A tyrosine in a loop near the C-terminus of the target, a DUF3793 family protein from Fibrobacter, sits beside a helix bearing both lysines and nonpolar side chains. A 67-residue helical minibinder is modelled against this site. All structures and affinity changes here are computed, and none is measured.

Target sequence: MNRLLDHRLVRQCAPTLAGLKVGSLFCLESSPSETLCKQLAHWNKELNPRGVCVRVIAERCGRSFIYVYREDALKKLIAEPEIRHFLATYGYTDFSTDCALAYMTARIRKCHCFPHEVGLFLGYPLEDVKGFIINGGRNSKYTGYWKVYGDVTECEKRFACFRKCFDVFNKLFEKGYSLPMLTVRNAA

Starting binder: DEEEEEEEEEAREFAKLLSSEAFLRRYKSYSDAELLRAAERAFRRGKPAEAWALLLRLIVEKPDDDD

A model of the two together, with the target as the first chain:
Amino acid sequence: MNRLLDHRLVRQCAPTLAGLKVGSLFCLESSPSETLCKQLAHWNKELNPRGVCVRVIAERCGRSFIYVYREDALKKLIAEPEIRHFLATYGYTDFSTDCALAYMTARIRKCHCFPHEVGLFLGYPLEDVKGFIINGGRNSKYTGYWKVYGDVTECEKRFACFRKCFDVFNKLFEKGYSLPMLTVRNAA
Amino acid sequence: DEEEEEEEEEAREFAKLLSSEAFLRRYKSYSDAELLRAAERAFRRGKPAEAWALLLRLIVEKPDDDD
């Protein structure tokens, strides 16, 4: 029944399911509802044992924005001093996962578009997030899943891995592999 | 509880396979198609840690394969 919603998650978030990035974001064309809440509970029940969490991080104009992330990877990201320093300039103060995500939601509510620091939560390198902000989104060295201002060679390798990951995971899902089977466990 | 112990054991097996030189040597010469088929076989045999290790080898080691 909810195979279509699982497919959306796989199609949008495969690199996060595979452990290749900290988090992914996708949108559903509905407001939060009891049905969505049940779906989120179901996803979390299946995915939390594998280290993946799912939550609504924003609601806009009848759309729900779903954030899918690896808990341990996010903890490590926001524990890095350079990342903390950067996020603090936008008012982040408590770097527990729950508090950081709650503050990100508050930031999104105040902005007409998503605040650019959200890119860090999607696995964009800090240099590329900073470069985007400084240049107003112009004059990137390369554009793939994000605009690159730093290391093009490294980002091209990551983009190639993501493209391969999307292709492989979508094929396996279409063959009937379940969402939890396609969610790679944290390597202890 | 038993389910948590099984999940922790699977996570340890996955980590062990990722760093195993014997595992890496066994699949060193596999093509993309052979790696994918091996991962599917591992799933069918109830060995998801092996399947995930093979999928990551396919995805990370060979990201530019068009087919």

Each trial is compared with the incumbent, the best design so far. Swaps always refer to binder residues.

## Trial 1

With E10->V, L36->R, E40->D and D64->G, predicted affinity decreases sharply. No reliable pose emerges. In the incumbent, binder L36 and E40 rest on target L172, and E40 also pairs with target K175 and hydrogen-bonds to Y177. An arginine against this nonpolar, lysine-flanked patch may be costly, but no swap is isolated.

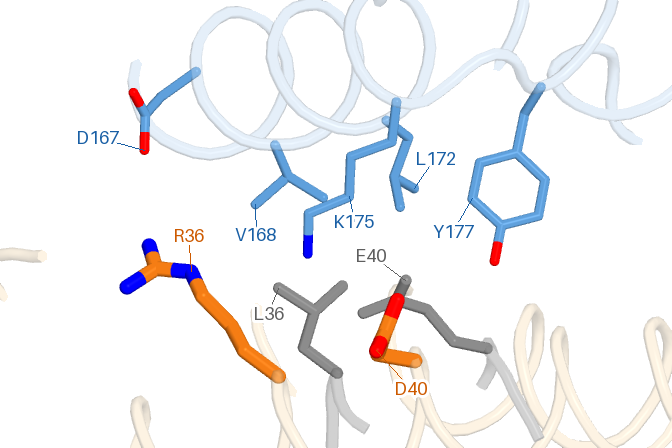
E40->D and L36->R near target L172, K175 and Y177, with old side chains gray, new ones orange and target residues blue. In every panel, a dashed line is a polar contact in that particular model; some don't hold up in repeat predictions, and the text doesn't count them.

## Trial 2

E7->I, L56->R and D67->I increase predicted affinity. Binder I7 adds target R50 to its contacts with P49 and R185. Binder R56 lies against target L20 and hydrogen-bonds to the A18 backbone. In the binder's tail, I67 settles on target K164, V168 and K171, where aspartate had no lasting contact. Added nonpolar burial plausibly contributes, and all three swaps carry forward.

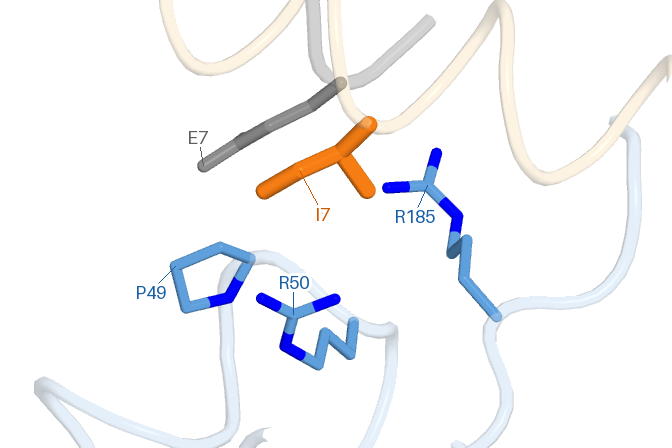
E7->I with target P49, R50 and R185.

## Trial 3

Predicted affinity is essentially unchanged by A11->S and D32->E. Serine only grazes the target's C-terminal loop, where alanine packed against R185 through A187. Binder E32 preserves the salt bridge to target K164. The incumbent stays.

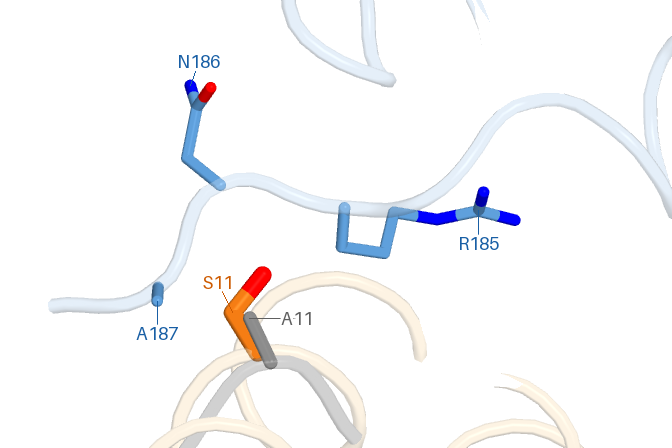
A11->S beside target R185, N186 and A187.

## Trial 4

P48->I and W52->H produce an increase in predicted affinity, and both are kept. Binder H52 retains tryptophan's hydrogen bond to the target M181 backbone and its contact with V184, but gives up T183 and R185. Binder I48 merely brushes target R50. The contacts do not explain the gain, although removing a proline may steady the binder's fourth helix.

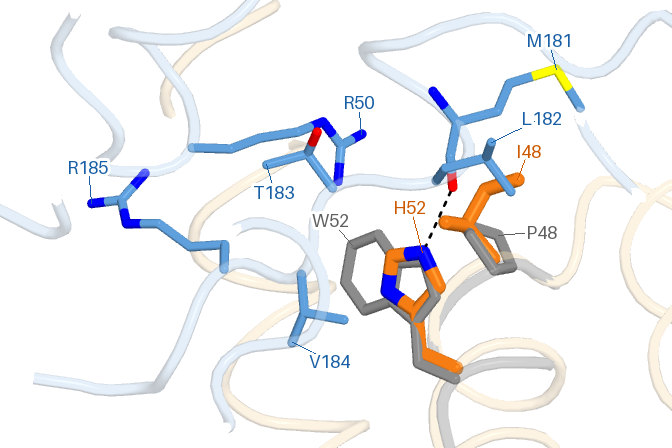
W52->H and P48->I near target R50, M181 and V184.

## Trial 5

V60->A leaves predicted affinity about level. Valine only skims target L20 and C161, and alanine still skims C161, so this position seems peripheral. The swap is not adopted.

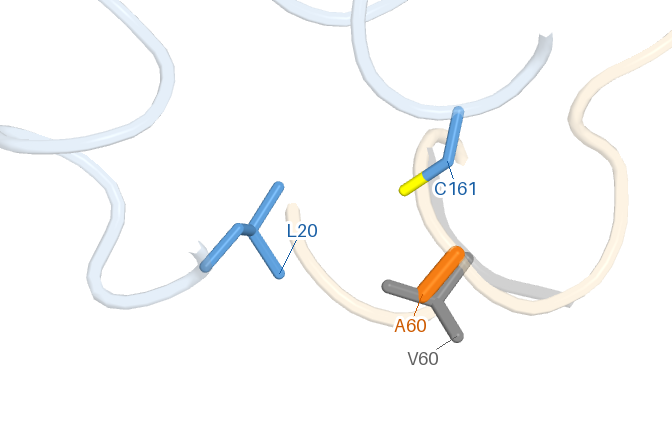
V60->A with target L20 and C161.

## Trial 6

After E10->N, R12->S, I48->M and H52->Y, predicted affinity hardly moves. Binder N10 loses the salt bridge to target R50, while M48 gains contact with target M181. Binder Y52 reproduces histidine's contacts, suggesting that several hydrogen-bonding rings suit this spot. The incumbent stands.

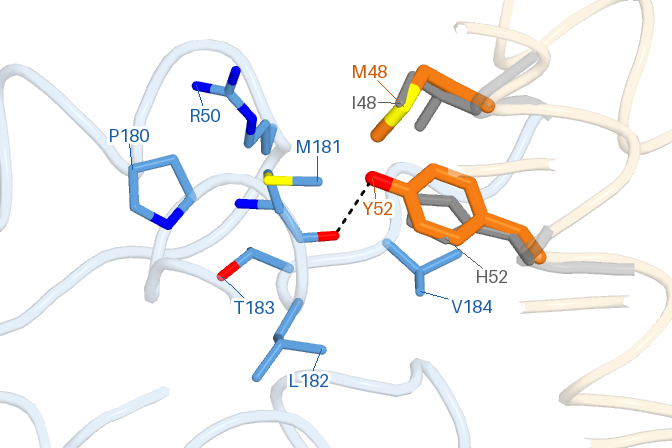
H52->Y and I48->M near target M181 and V184.

## Trial 7

The single swap D32->A increases predicted affinity and joins the incumbent. It removes the salt bridge to target K164, and alanine makes no lasting contact. Binder K62 also loses its backbone hydrogen bond to K164, while I67 gains packing on target K171. An exposed ion pair may barely repay its desolvation, and alanine favors helices, but both explanations are inferences.

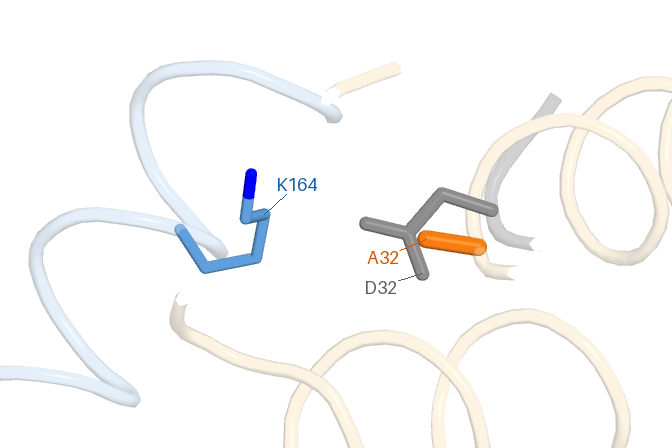
D32->A with target K164.

## Trial 8

E10->R, F43->Y and R44->W bring no clear change in predicted affinity. Binder R10 places a positive charge near target R50 in place of a salt bridge. Binder Y43 keeps its packing on target Y177 and M181 and adds a hydrogen bond to the M181 backbone, while W44 finds no steady partner. Gains and losses may cancel, and nothing carries forward.

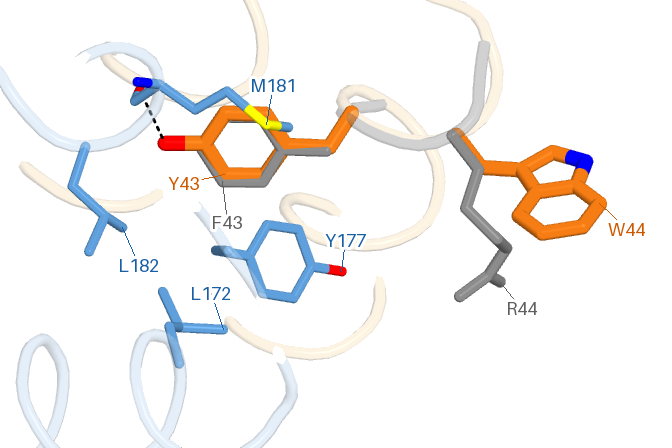
F43->Y and R44->W near target Y177 and M181.

## Trial 9

Predicted affinity decreases with F14->H, F43->R and R56->W, so the incumbent stays. Binder H14 loosens the contact that phenylalanine made with target V184. Binder W56 still covers target L20 but loses the hydrogen bond to A18. Binder R43 remains on target Y177 and M181, yet its neighbor E40 disengages from Y177. Any of these losses could contribute.

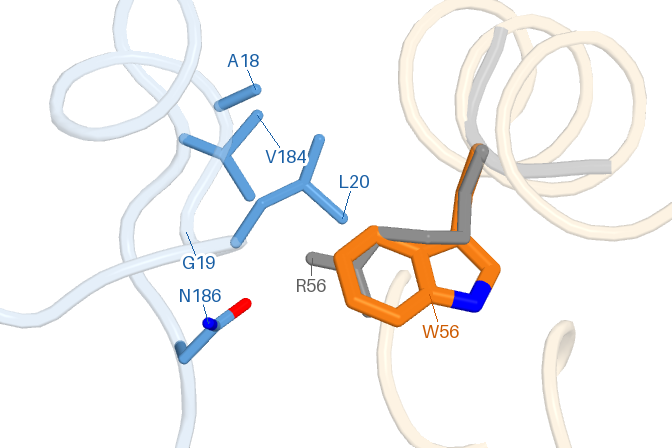
R56->W near target A18, G19 and L20.

## Trial 10

For L36->F, E40->A and R56->N, predicted affinity holds steady. Binder A40 forfeits the salt bridge to target K175 and the hydrogen bond to Y177, and N56 loses the bond to target A18. Binder F36, however, spreads from target L172 onto V168, K171 and K175. Broader packing may offset the lost polar bonds. The incumbent is retained.

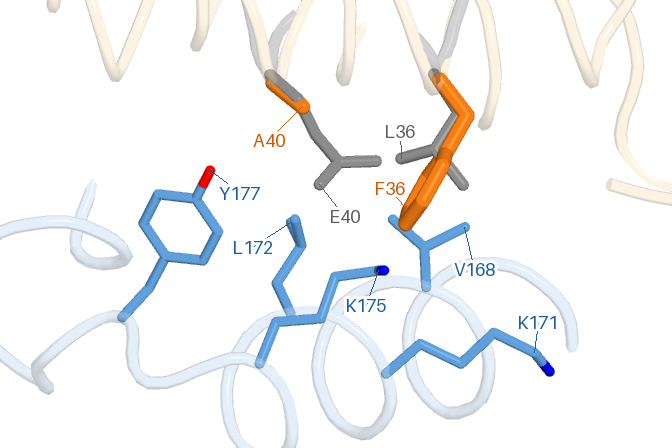
L36->F and E40->A near target L172, K175 and Y177.

## Trial 11

F14->R, A49->G, A51->M and D65->Q together increase predicted affinity. Binder R14 stays against target V184 and adds a hydrogen bond to N186, a combination suited to its long stem and polar tip. Binder M51 reaches target Y177, which alanine did not, and I48 now packs on target M181. Binder Q65 keeps the backbone bond to target K164, G49 has no lasting contact, and R56 lets go of target A18 and L20. All four swaps are kept, with the credit unresolved.

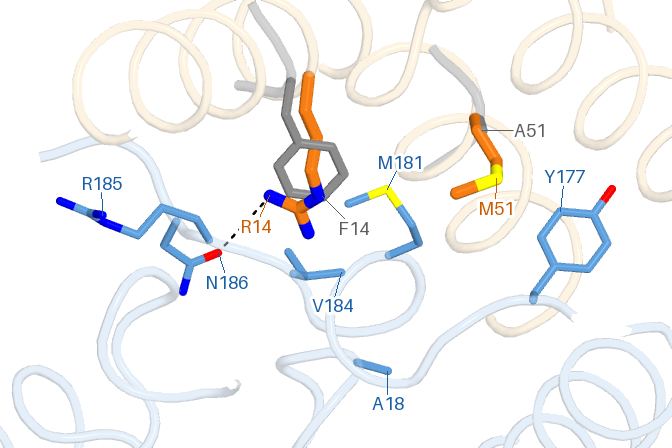
F14->R and A51->M near target Y177, V184 and N186.

## Trial 12

A large decrease in predicted affinity follows F43->Q, I59->Y, D66->W and I67->D. The complex cannot be modelled with confidence, and the swaps are dropped. In the incumbent, binder I59 nestles among target C161, K164, C165 and F169, where tyrosine may be too bulky. Binder D67 would also put an acid near target D167, and Q43 removes a ring from target Y177 and M181.

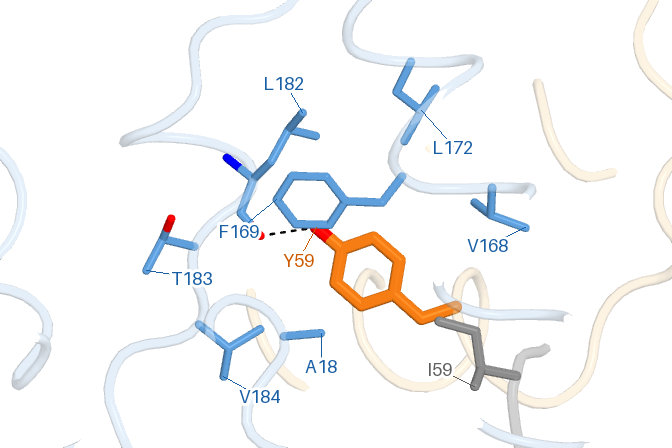
I59->Y near target V168, F169 and L172.

## Trial 13

E4->R, E10->N, E21->P and F43->A have little net effect on predicted affinity. Binder positions 4 and 21 stay off the interface, and N10 again gives up target R50. Binder A43 keeps target Y177 but loses M181, which binder M51 now contacts, perhaps in compensation. The incumbent is unchanged.

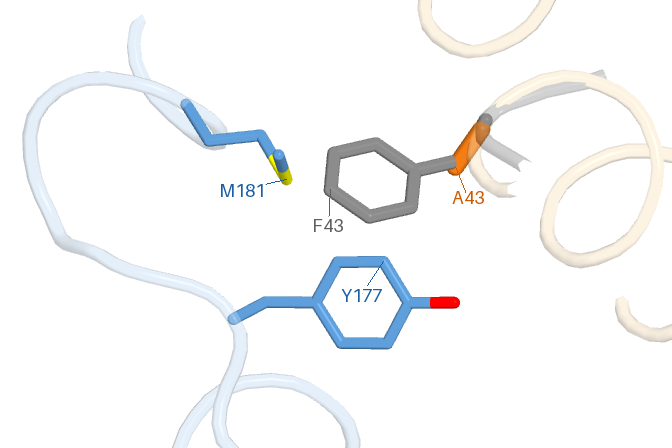
F43->A with target Y177 and M181.

## Trial 14

With E4->A and L58->H, predicted affinity decreases, and neither swap is kept. Binder position 4 has no steady contact before or after, making position 58 the likelier cause. Histidine touches target K164 and V168 just as leucine does, but a polar ring probably suits the valine and the lysine's stem less well.

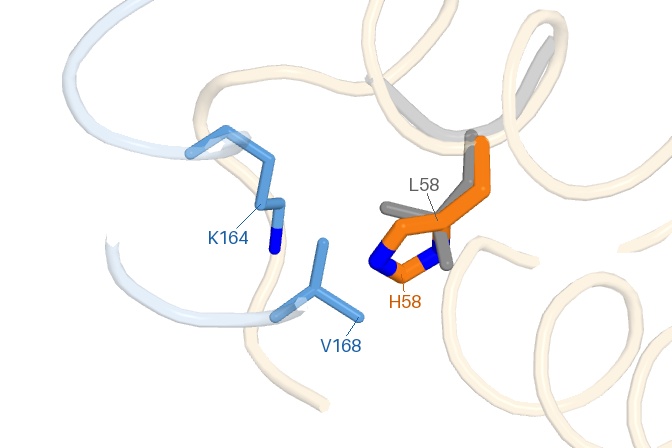
L58->H against target K164 and V168.

## Trial 15

P63->Y, Q65->F and I67->W decrease predicted affinity. Binder Y63 leaves proline's seat on target A160 and C161. Binder F65 trades a backbone hydrogen bond to target K164 for packing, and W67 loses target K171. Large rings appear to fit this tail poorly as a group, so the incumbent stays.

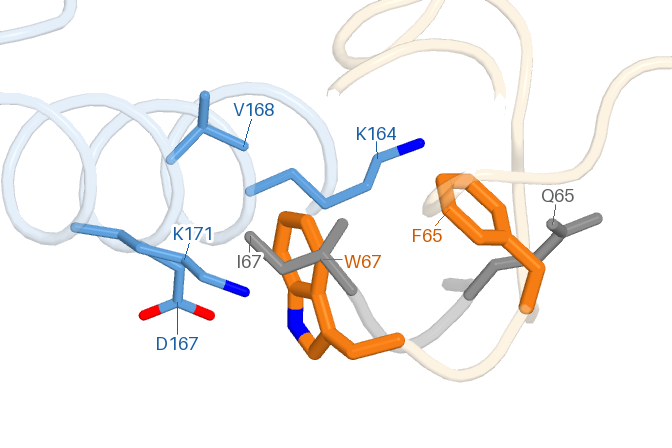
I67->W and Q65->F near target K164, D167, V168 and K171.

## Trial 16

Predicted affinity decreases steeply with L36->I, I59->H and K62->E, which are discarded. No trustworthy pose results. Binder K62 only grazed target K164, whereas L36 packed on target L172 and I59 filled the patch around C165 and F169. Both ring substitutions at binder position 59 accompany a loss of pose, which suggests a need for an aliphatic side chain, though neither is tested alone.

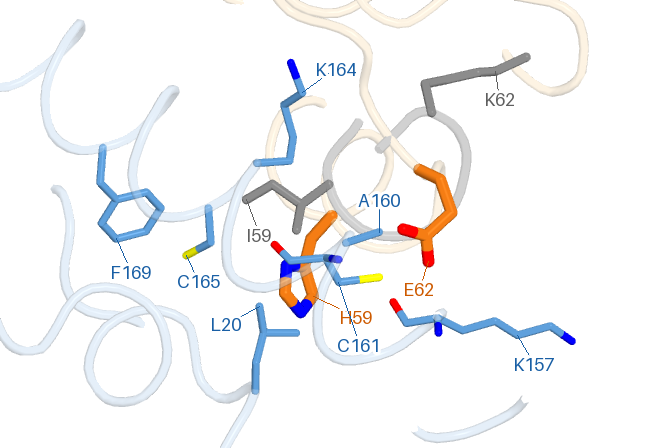
I59->H and K62->E, laid onto the earlier design's pose, near target C161, K164, C165 and F169.

## The best design

The design from trial 11 is best overall, with a confidently modelled interface and a large increase in predicted affinity over the start. It carries E7->I, F14->R, D32->A, P48->I, A49->G, A51->M, W52->H, L56->R, D65->Q and D67->I.

Final binder: DEEEEEIEEEARERAKLLSSEAFLRRYKSYSAAELLRAAERAFRRGKIGEMHALLRRLIVEKPDQDI

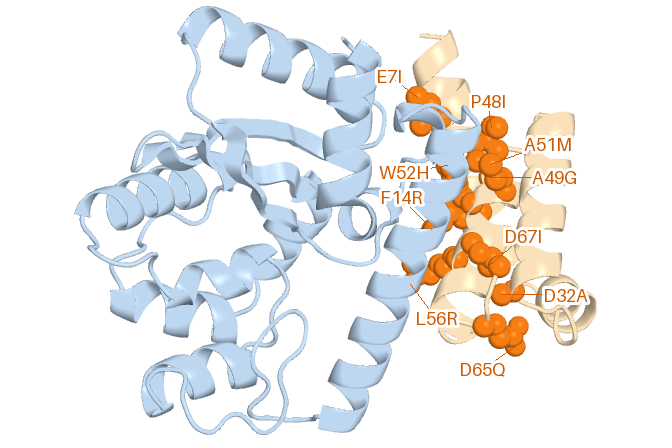
The final complex, with the target pale blue, the binder pale orange and side chains that differ from the start as orange spheres.

## What the target wants

The predictions favor nonpolar coverage of the target helix: binder I59 at C165 and F169, L58 and I67 at V168, L55 and L36 (or phenylalanine) at L172, and P63 at A160 and C161. Along the target's C-terminal loop, they favor nonpolar binder residues at 48 and 51 for M181 and Y177, histidine or tyrosine at 52 to bond to the M181 backbone, and R14 for V184 and N186. Binder I7 covers target P49, R50 and R185, and position 43 tolerates phenylalanine, tyrosine or alanine.

Salt bridges appear less important. Those from binder E10 and E40 can be lost alongside other swaps at little predicted cost, and alanine outperforms aspartate at 32. The predictions disfavor rings at binder position 59, histidine at 58, new charges at 36 or 67, and a tail loaded with aromatics, although each of these cautions rests on combined swaps.